The target is ferredoxin.

Target sequence: MTKYKVTYDRDGCISAAACVAVNAKWWVLDAADGRANLLNAEKNPETGLFEVIIGEGELAAMKAAAEVCPVLIIHIYNAETGEQVF

Starting minibinder: FEEEIIEYIVYANKRFPIDEEIRKKIVKLVLAKQNGASDEEIEKAFREFVDVVMKAEEEEAEENN

Backbone model:
Amino acid sequence: MTKYKVTYDRDGCISAAACVAVNAKWWVLDAADGRANLLNAEKNPETGLFEVIIGEGELAAMKAAAEVCPVLIIHIYNAETGEQVF
Amino acid sequence: FEEEIIEYIVYANKRFPIDEEIRKKIVKLVLAKQNGASDEEIEKAFREFVDVVMKAEEEEAEENN
Repeated sequence: MTKYKVTYDRDGCISAAACVAVNAKWWVLDAADGRANLLNAEKNPETGLFEVIIGEGELAAMKAAAEVCPVLIIHIYNAETGEQVF
Repeated sequence: FEEEIIEYIVYANKRFPIDEEIRKKIVKLVLAKQNGASDEEIEKAFREFVDVVMKAEEEEAEENN
């Protein structure tokens, strides 16, 4: 069963909110600053990026969220190989 | 959200990705839904969002003519 790593640069978010609209299971808007939060993610202190591991069944919805981000700050990698799939 | 609302948010972000007025209306709409606003409040926010997108479409058409 293939796992994927999602990375999210919250500092680059411009409050477009499309990712939340498309994939409310994994994305919510933060009312304090209007930026999106990636649920269950942990901030990588070395990169400053928020990261979460998702299963193969979640990939399509997460890709849809990443595609609608106008500043393209959501990226998806194969967790085993490191291959960027988005 | 209803599929129609989701599709329109996606469309607007593709068509006008950095329009601040559109972004403000999308944020208002999404926050309203997250906060458990009534169906009437969500419909009002969606209509405001649609109005701003339609204005942007009209302005774009006028520039190209």

All structures and binding outcomes here were predicted by computer, not measured.

## Mutant 1: position 1

The binder received leucine in place of Phe1, a terminal loop residue that rested on target Ala21. This form was predicted to grip the target more tightly and became the reference. Leu1 made no lasting contact, but binder Asn13 gained a hydrogen bond to the target's Val68 backbone, while binder Val30 left target Ala17. The benefit may have come from a small shift in seating.

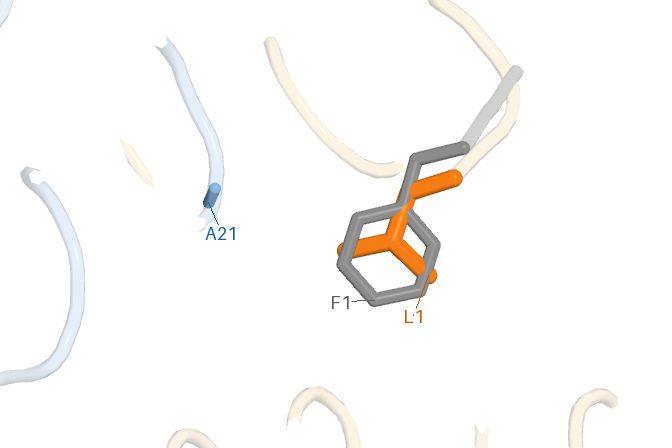
Leucine (orange) in place of Phe1 (gray), with target Ala21 (blue). Only one of the repeated predictions is pictured each time, with dashes for its possible hydrogen bonds; only those that persist from model to model count as bonds in the text.

## Mutant 2: positions 1 and 34

Phenylalanine returned in place of Leu1, which had no steady partner, alongside glutamate in place of Gln34, which in helix 2 touched target Val28 and Leu29 and hydrogen-bonded to the latter's backbone. With both present, the modelled binder appeared to underperform the reference. Its placement was uncertain. Glutamate lacks glutamine's hydrogen-bond donor, but undoing the first substitution could also explain the loss.

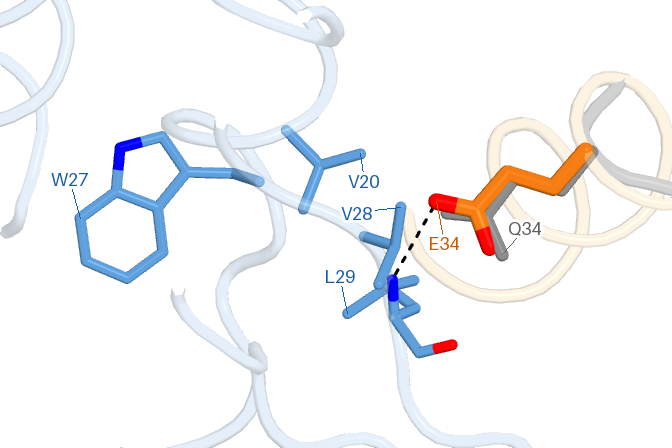
Glutamate in place of Gln34, with target Val20, Trp27, Val28 and Leu29.

## Mutant 3: positions 6 and 13

Helix 1 took threonine in place of Ile6, which lay against target Ala21 and Val22, and tyrosine in place of Asn13, which met target Ala18 and the Val68 backbone. For this pair, predicted binding was lower. No reliable arrangement emerged; lost hydrophobic contact or crowding by the ring could have been responsible.

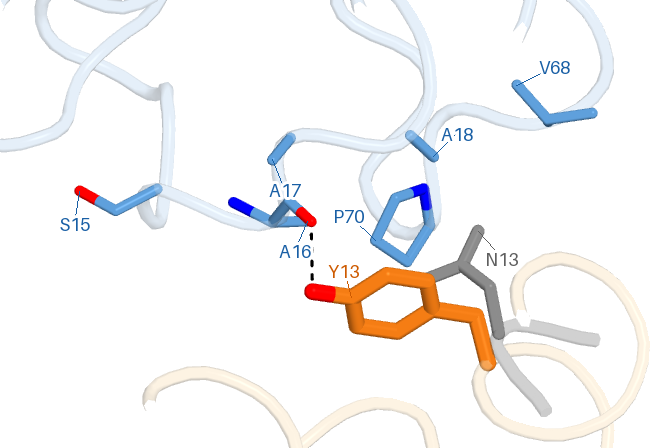
Tyrosine in place of Asn13, near target Ala18, Val68 and Pro70.

## Mutant 4: positions 30 and 34

Helix 2 took methionine in place of Val30, which touched target Val20 and Leu29, and tyrosine in place of Gln34, the partner of target Val28 and Leu29. On evaluation, the pair hurt computed binding. The new contacts were unresolved, though both larger side chains may have fitted poorly around target Leu29.

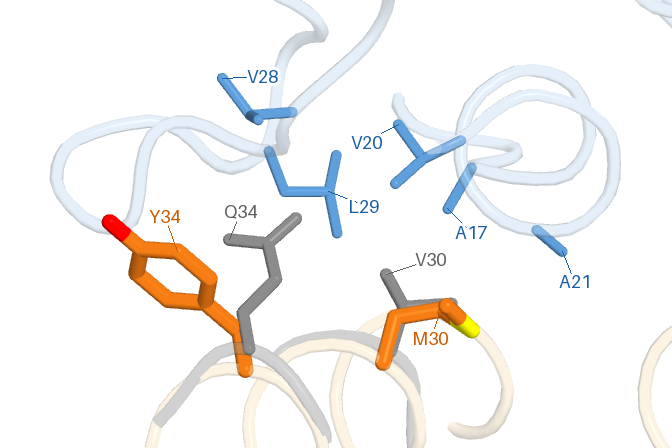
Methionine and tyrosine in place of Val30 and Gln34, overlaid on the reference pose near target Val20, Val28 and Leu29.

## Mutant 5: positions 23 and 31

Helix 2 received tyrosine in place of Arg23 and isoleucine in place of Leu31. The arginine had touched target Ile14 and Ala16, hydrogen-bonding to the Ile14 backbone; the leucine had covered target Leu29 and Ala31. This form was predicted to grip far less tightly. Without a trustworthy structure, neither substitution could be singled out.

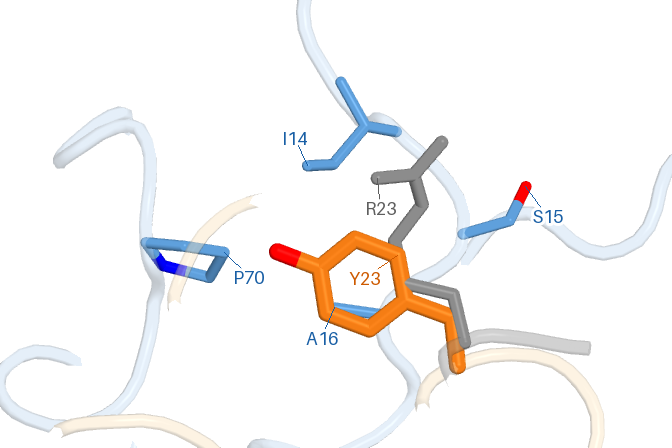
Tyrosine in place of Arg23, with target Ile14, Ser15, Ala16 and Pro70.

## Mutant 6: positions 9 and 30

This mutant carried glutamate in place of Ile9, which reached from helix 1 to target Ala18 and Ala21, and histidine in place of Val30, beside target Val20 and Leu29. So altered, the modelled binder appeared to fall far short of the reference. It could not be placed reliably. Burying polar groups against these nonpolar residues was probably costly.

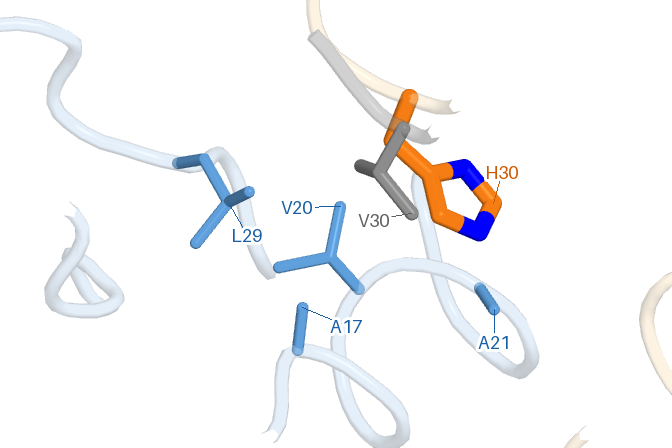
Histidine in place of Val30, overlaid on the reference pose near target Val20 and Leu29.

## Mutant 7: positions 1 and 23

Isoleucine in place of the unengaged Leu1 accompanied glutamate in place of Arg23, which contacted target Ile14 and Ala16. For these substitutions, computed binding was lower. Glu23 touched and hydrogen-bonded to target Ser15 instead, binder Val27 lost that serine, and binder Asn13 lost its bond to target Val68. The new hydrogen bond apparently did not repay those losses.

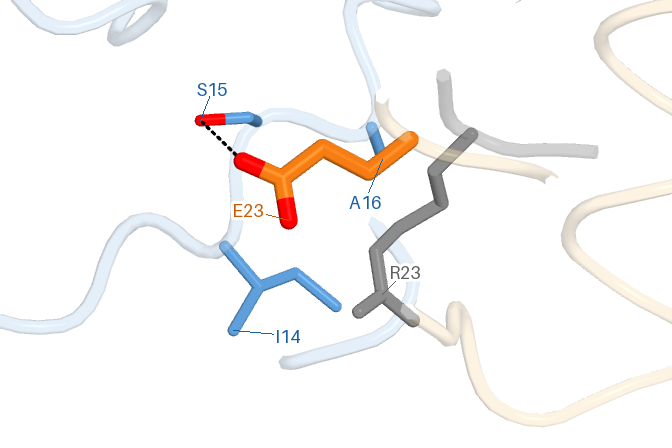
Glutamate in place of Arg23, with target Ile14, Ser15 and Ala16.

## Mutant 8: positions 9 and 17

The binder took valine in place of Ile9, over target Ala18 and Ala21, and asparagine in place of Pro17, a loop residue grazing target Ile14 and Pro70. Evaluated together, they hurt predicted binding. The geometry was uncertain, but valine's shorter reach or a looser loop could have contributed.

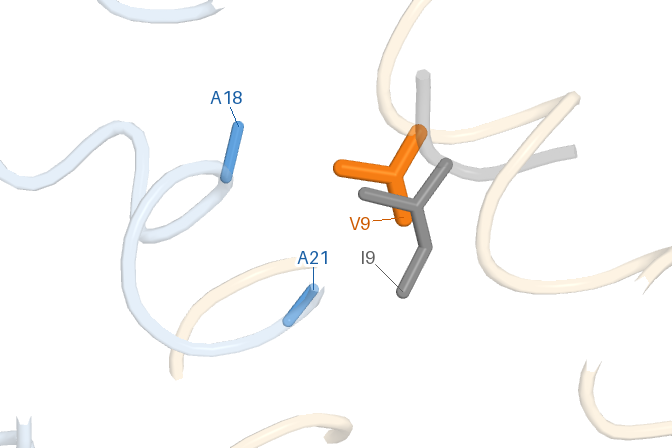
Valine in place of Ile9, with target Ala18 and Ala21.

## Mutant 9: positions 17 and 30

Isoleucine went in place of Pro17, at the edge of target Ile14 and Pro70, and lysine in place of Val30, against target Val20 and Leu29. This form was expected to hold the target much less tightly. No dependable complex emerged. A charge on that hydrophobic patch was one plausible cause, and losing the rigid proline another.

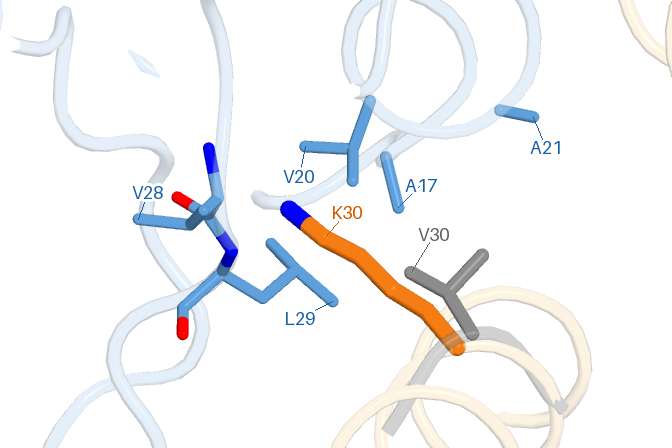
Lysine in place of Val30, overlaid on the reference pose near target Val20 and Leu29.

## Mutant 10: positions 6 and 34

This mutant had proline in place of Ile6, which covered target Ala21 and Val22, and leucine in place of Gln34, which engaged target Val28 and Leu29. With these, the binder appeared to trail the reference badly in the prediction. Its position was unsettled. Proline may have disrupted helix 1, and leucine's side chain could not supply glutamine's hydrogen bond.

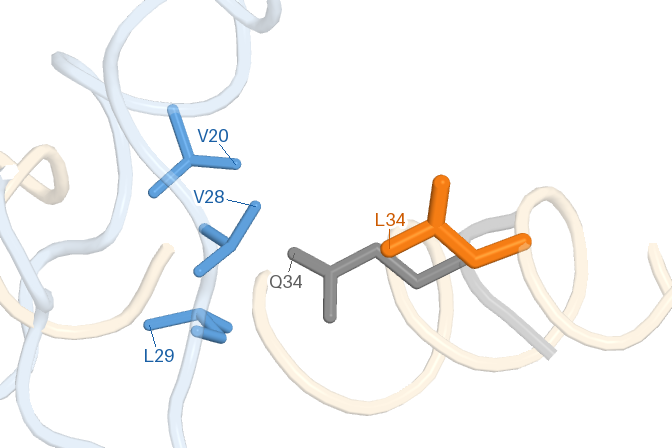
Leucine in place of Gln34, overlaid on the reference pose near target Val20, Val28 and Leu29.

## Mutant 11: position 14

Helix 1 received arginine in place of Lys14, which had no consistent target contact. For this substitution, predicted binding was about steady, and the reference kept lysine. Arginine found no partner either, so exchanging one positive side chain for another probably changed little.

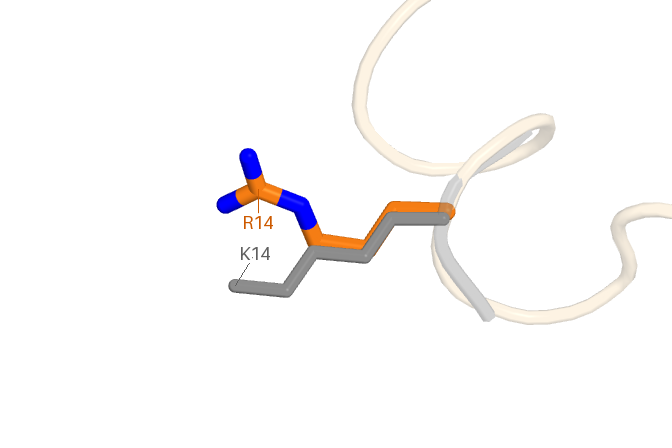
Arginine in place of Lys14, with no target residue near enough to draw.

## Mutant 12: positions 27 and 31

Helix 2 took arginine in place of Val27, which touched target Ser15 and Leu29, and phenylalanine in place of Leu31, which touched target Leu29 and Ala31. On evaluation, the pair greatly helped computed binding, and both entered the reference. Each kept the old contacts, while Arg27 added a hydrogen bond to the target's Ser15 backbone and Phe31 extended onto target Asp30. Arginine's reach and the ring's broad face may both have contributed.

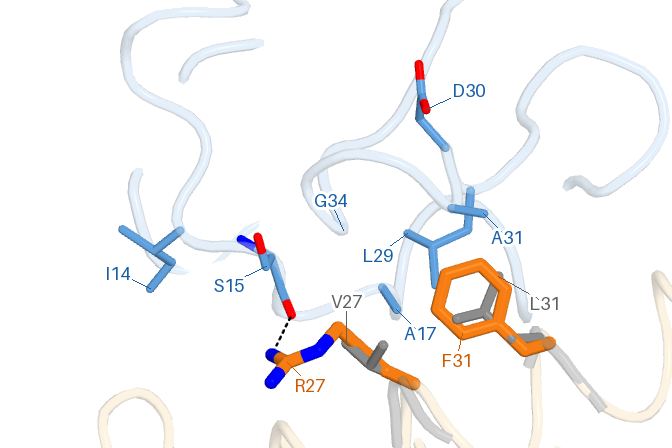
Arginine and phenylalanine in place of Val27 and Leu31, near target Ser15, Leu29, Asp30 and Ala31.

## Mutant 13: position 23

The sole substitution was lysine in place of Arg23, still against target Ile14 and Ala16. The lysine form was predicted to grip far less tightly. It kept the backbone hydrogen bond and the Ala16 contact but no longer packed against Ile14, while binder Pro17 gained target Pro70. Charge and hydrogen bonding seemed insufficient, suggesting that covering Ile14 mattered.

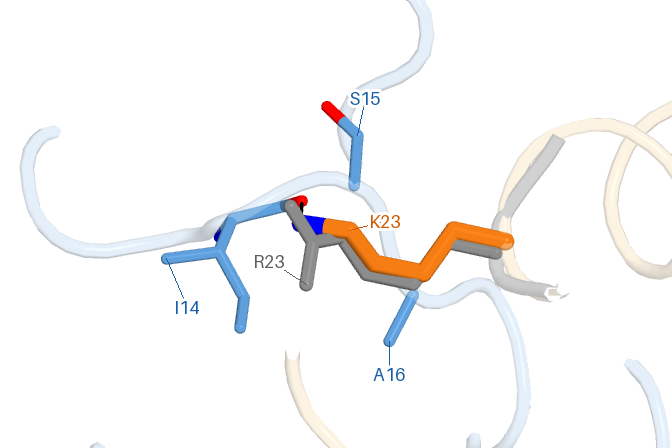
Lysine in place of Arg23, with target Ile14, Ser15 and Ala16.

## Mutant 14: positions 13 and 30

Tryptophan went in place of both Asn13, which met target Ala18 and Val68, and Val30, now against target Val20, Ala21 and Leu29. With both rings present, the modelled binder appeared to underperform the reference severely. No convincing pose was found, perhaps because the added bulk held the helices off the target.

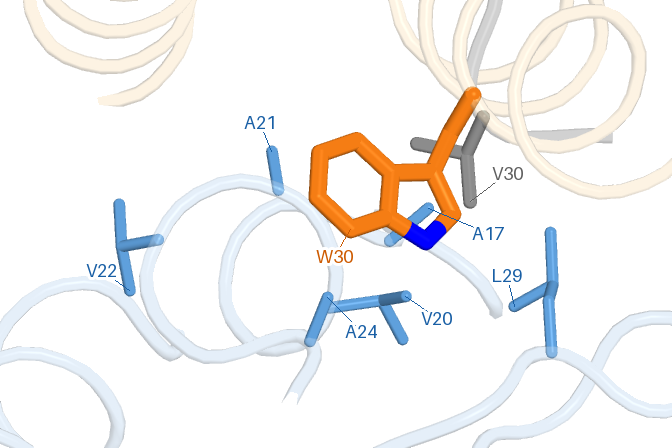
Tryptophan in place of Val30, overlaid on the reference pose near target Val20, Ala21 and Leu29.

## Mutant 15: position 13

Tryptophan in place of Asn13 was then tried alone, replacing the residue that touched target Ala18 and bonded to the Val68 backbone. For this substitution, predicted binding was far lower. Placement was again uncertain. As with tyrosine earlier, the site probably lacked room for a ring. This substitution could account for the previous loss, leaving the effect of binder Trp30 unknown.

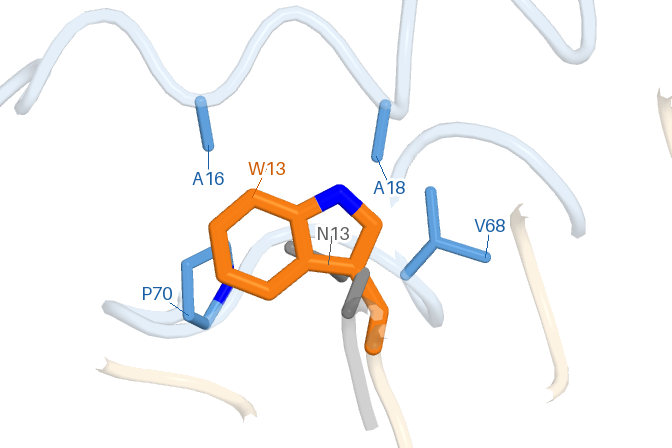
Tryptophan in place of Asn13, with target Ala16, Ala18, Val68 and Pro70.

## Mutant 16: positions 23 and 26

Helix 2 received phenylalanine in place of Arg23, the partner of target Ile14 and Ala16, and threonine in place of Ile26, which sat on target Ala17. Evaluated together, they helped predicted binding and were carried forward. Phe23 gave up the backbone hydrogen bond but covered target Ile14, Ala16 and Pro70, while Thr26 kept Ala17. Binder Leu1 reached target Ala21, and binder Asn13 lost its bond to target Val68.

Broader nonpolar contact may have outweighed the lost bonds, though neither substitution was isolated. The similar tyrosine in mutant 5 may have suffered from its hydroxyl, its companion substitution or the earlier background.

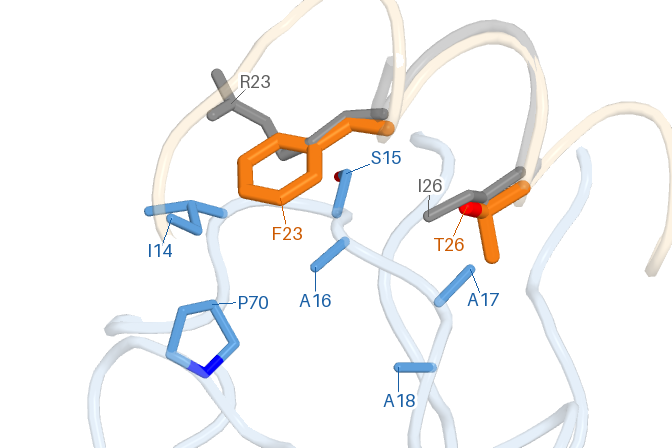
Phenylalanine and threonine in place of Arg23 and Ile26, near target Ile14, Ala16, Ala17 and Pro70.

## Mutant 17: positions 13 and 65

The binder took threonine in place of Asn13, now touching only target Ala18, and glutamine in place of Asn65, a tail residue without lasting contact. This form was predicted to grip more tightly and became the reference. Thr13 nestled against target Ala18, Val68 and Pro70, and binder Lys14 formed a salt bridge with target Glu67. Gln65 stayed unengaged, so threonine's compact fit seemed the likelier explanation, although it was not tested alone.

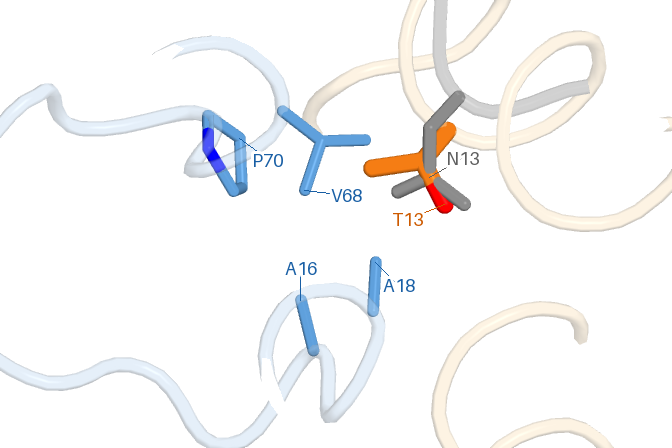
Threonine in place of Asn13, with target Ala16, Ala18, Val68 and Pro70.

## What the predictions favored

Mutant 17 was the best design, with far stronger predicted binding than the start. It carried Leu1, Thr13, Phe23, Thr26, Arg27, Phe31 and Gln65, and its interface was modelled with confidence.

Final sequence: LEEEIIEYIVYATKRFPIDEEIFKKTRKLVFAKQNGASDEEIEKAFREFVDVVMKAEEEEAEENQ

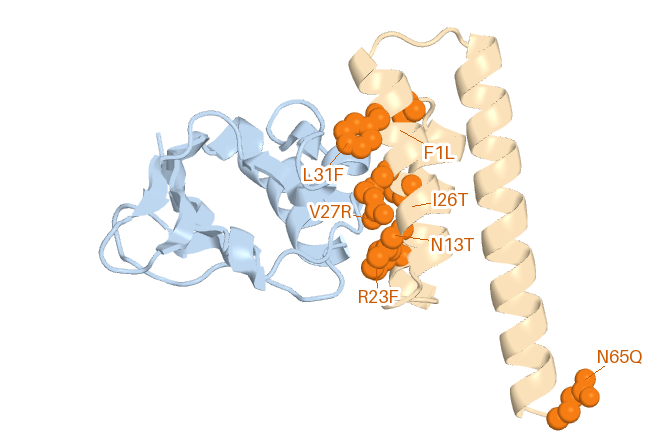
The final complex, with the target pale blue, the binder pale orange and the substituted side chains as orange spheres.

The predictions favored two helices covering a largely nonpolar surface. On helix 1, aliphatic Ile6, Ile9 and Val10 covered target Ala18, Ala21, Val22 and Val68. Position 13 suited a compact residue such as threonine, and positive Lys14 paired with target Glu67.

On helix 2, they favored a side chain at 23 that covered target Ile14, as phenylalanine did, with threonine at 26 over target Ala17. Binder Arg27, small hydrophobic Val30, aromatic Phe31 and Gln34 surrounded target Leu29, with the arginine and glutamine hydrogen-bonding to the target backbone at Ser15 and Leu29, respectively.

The clearest things to avoid in the binder were tryptophan at 13 and lysine at 23, each tested alone. Paired substitutions argued, less firmly, against tyrosine at 13, tyrosine or glutamate at 23, smaller, polar or helix-breaking residues at 6 and 9, bulky or charged residues at 30, and replacing Pro17 or Gln34.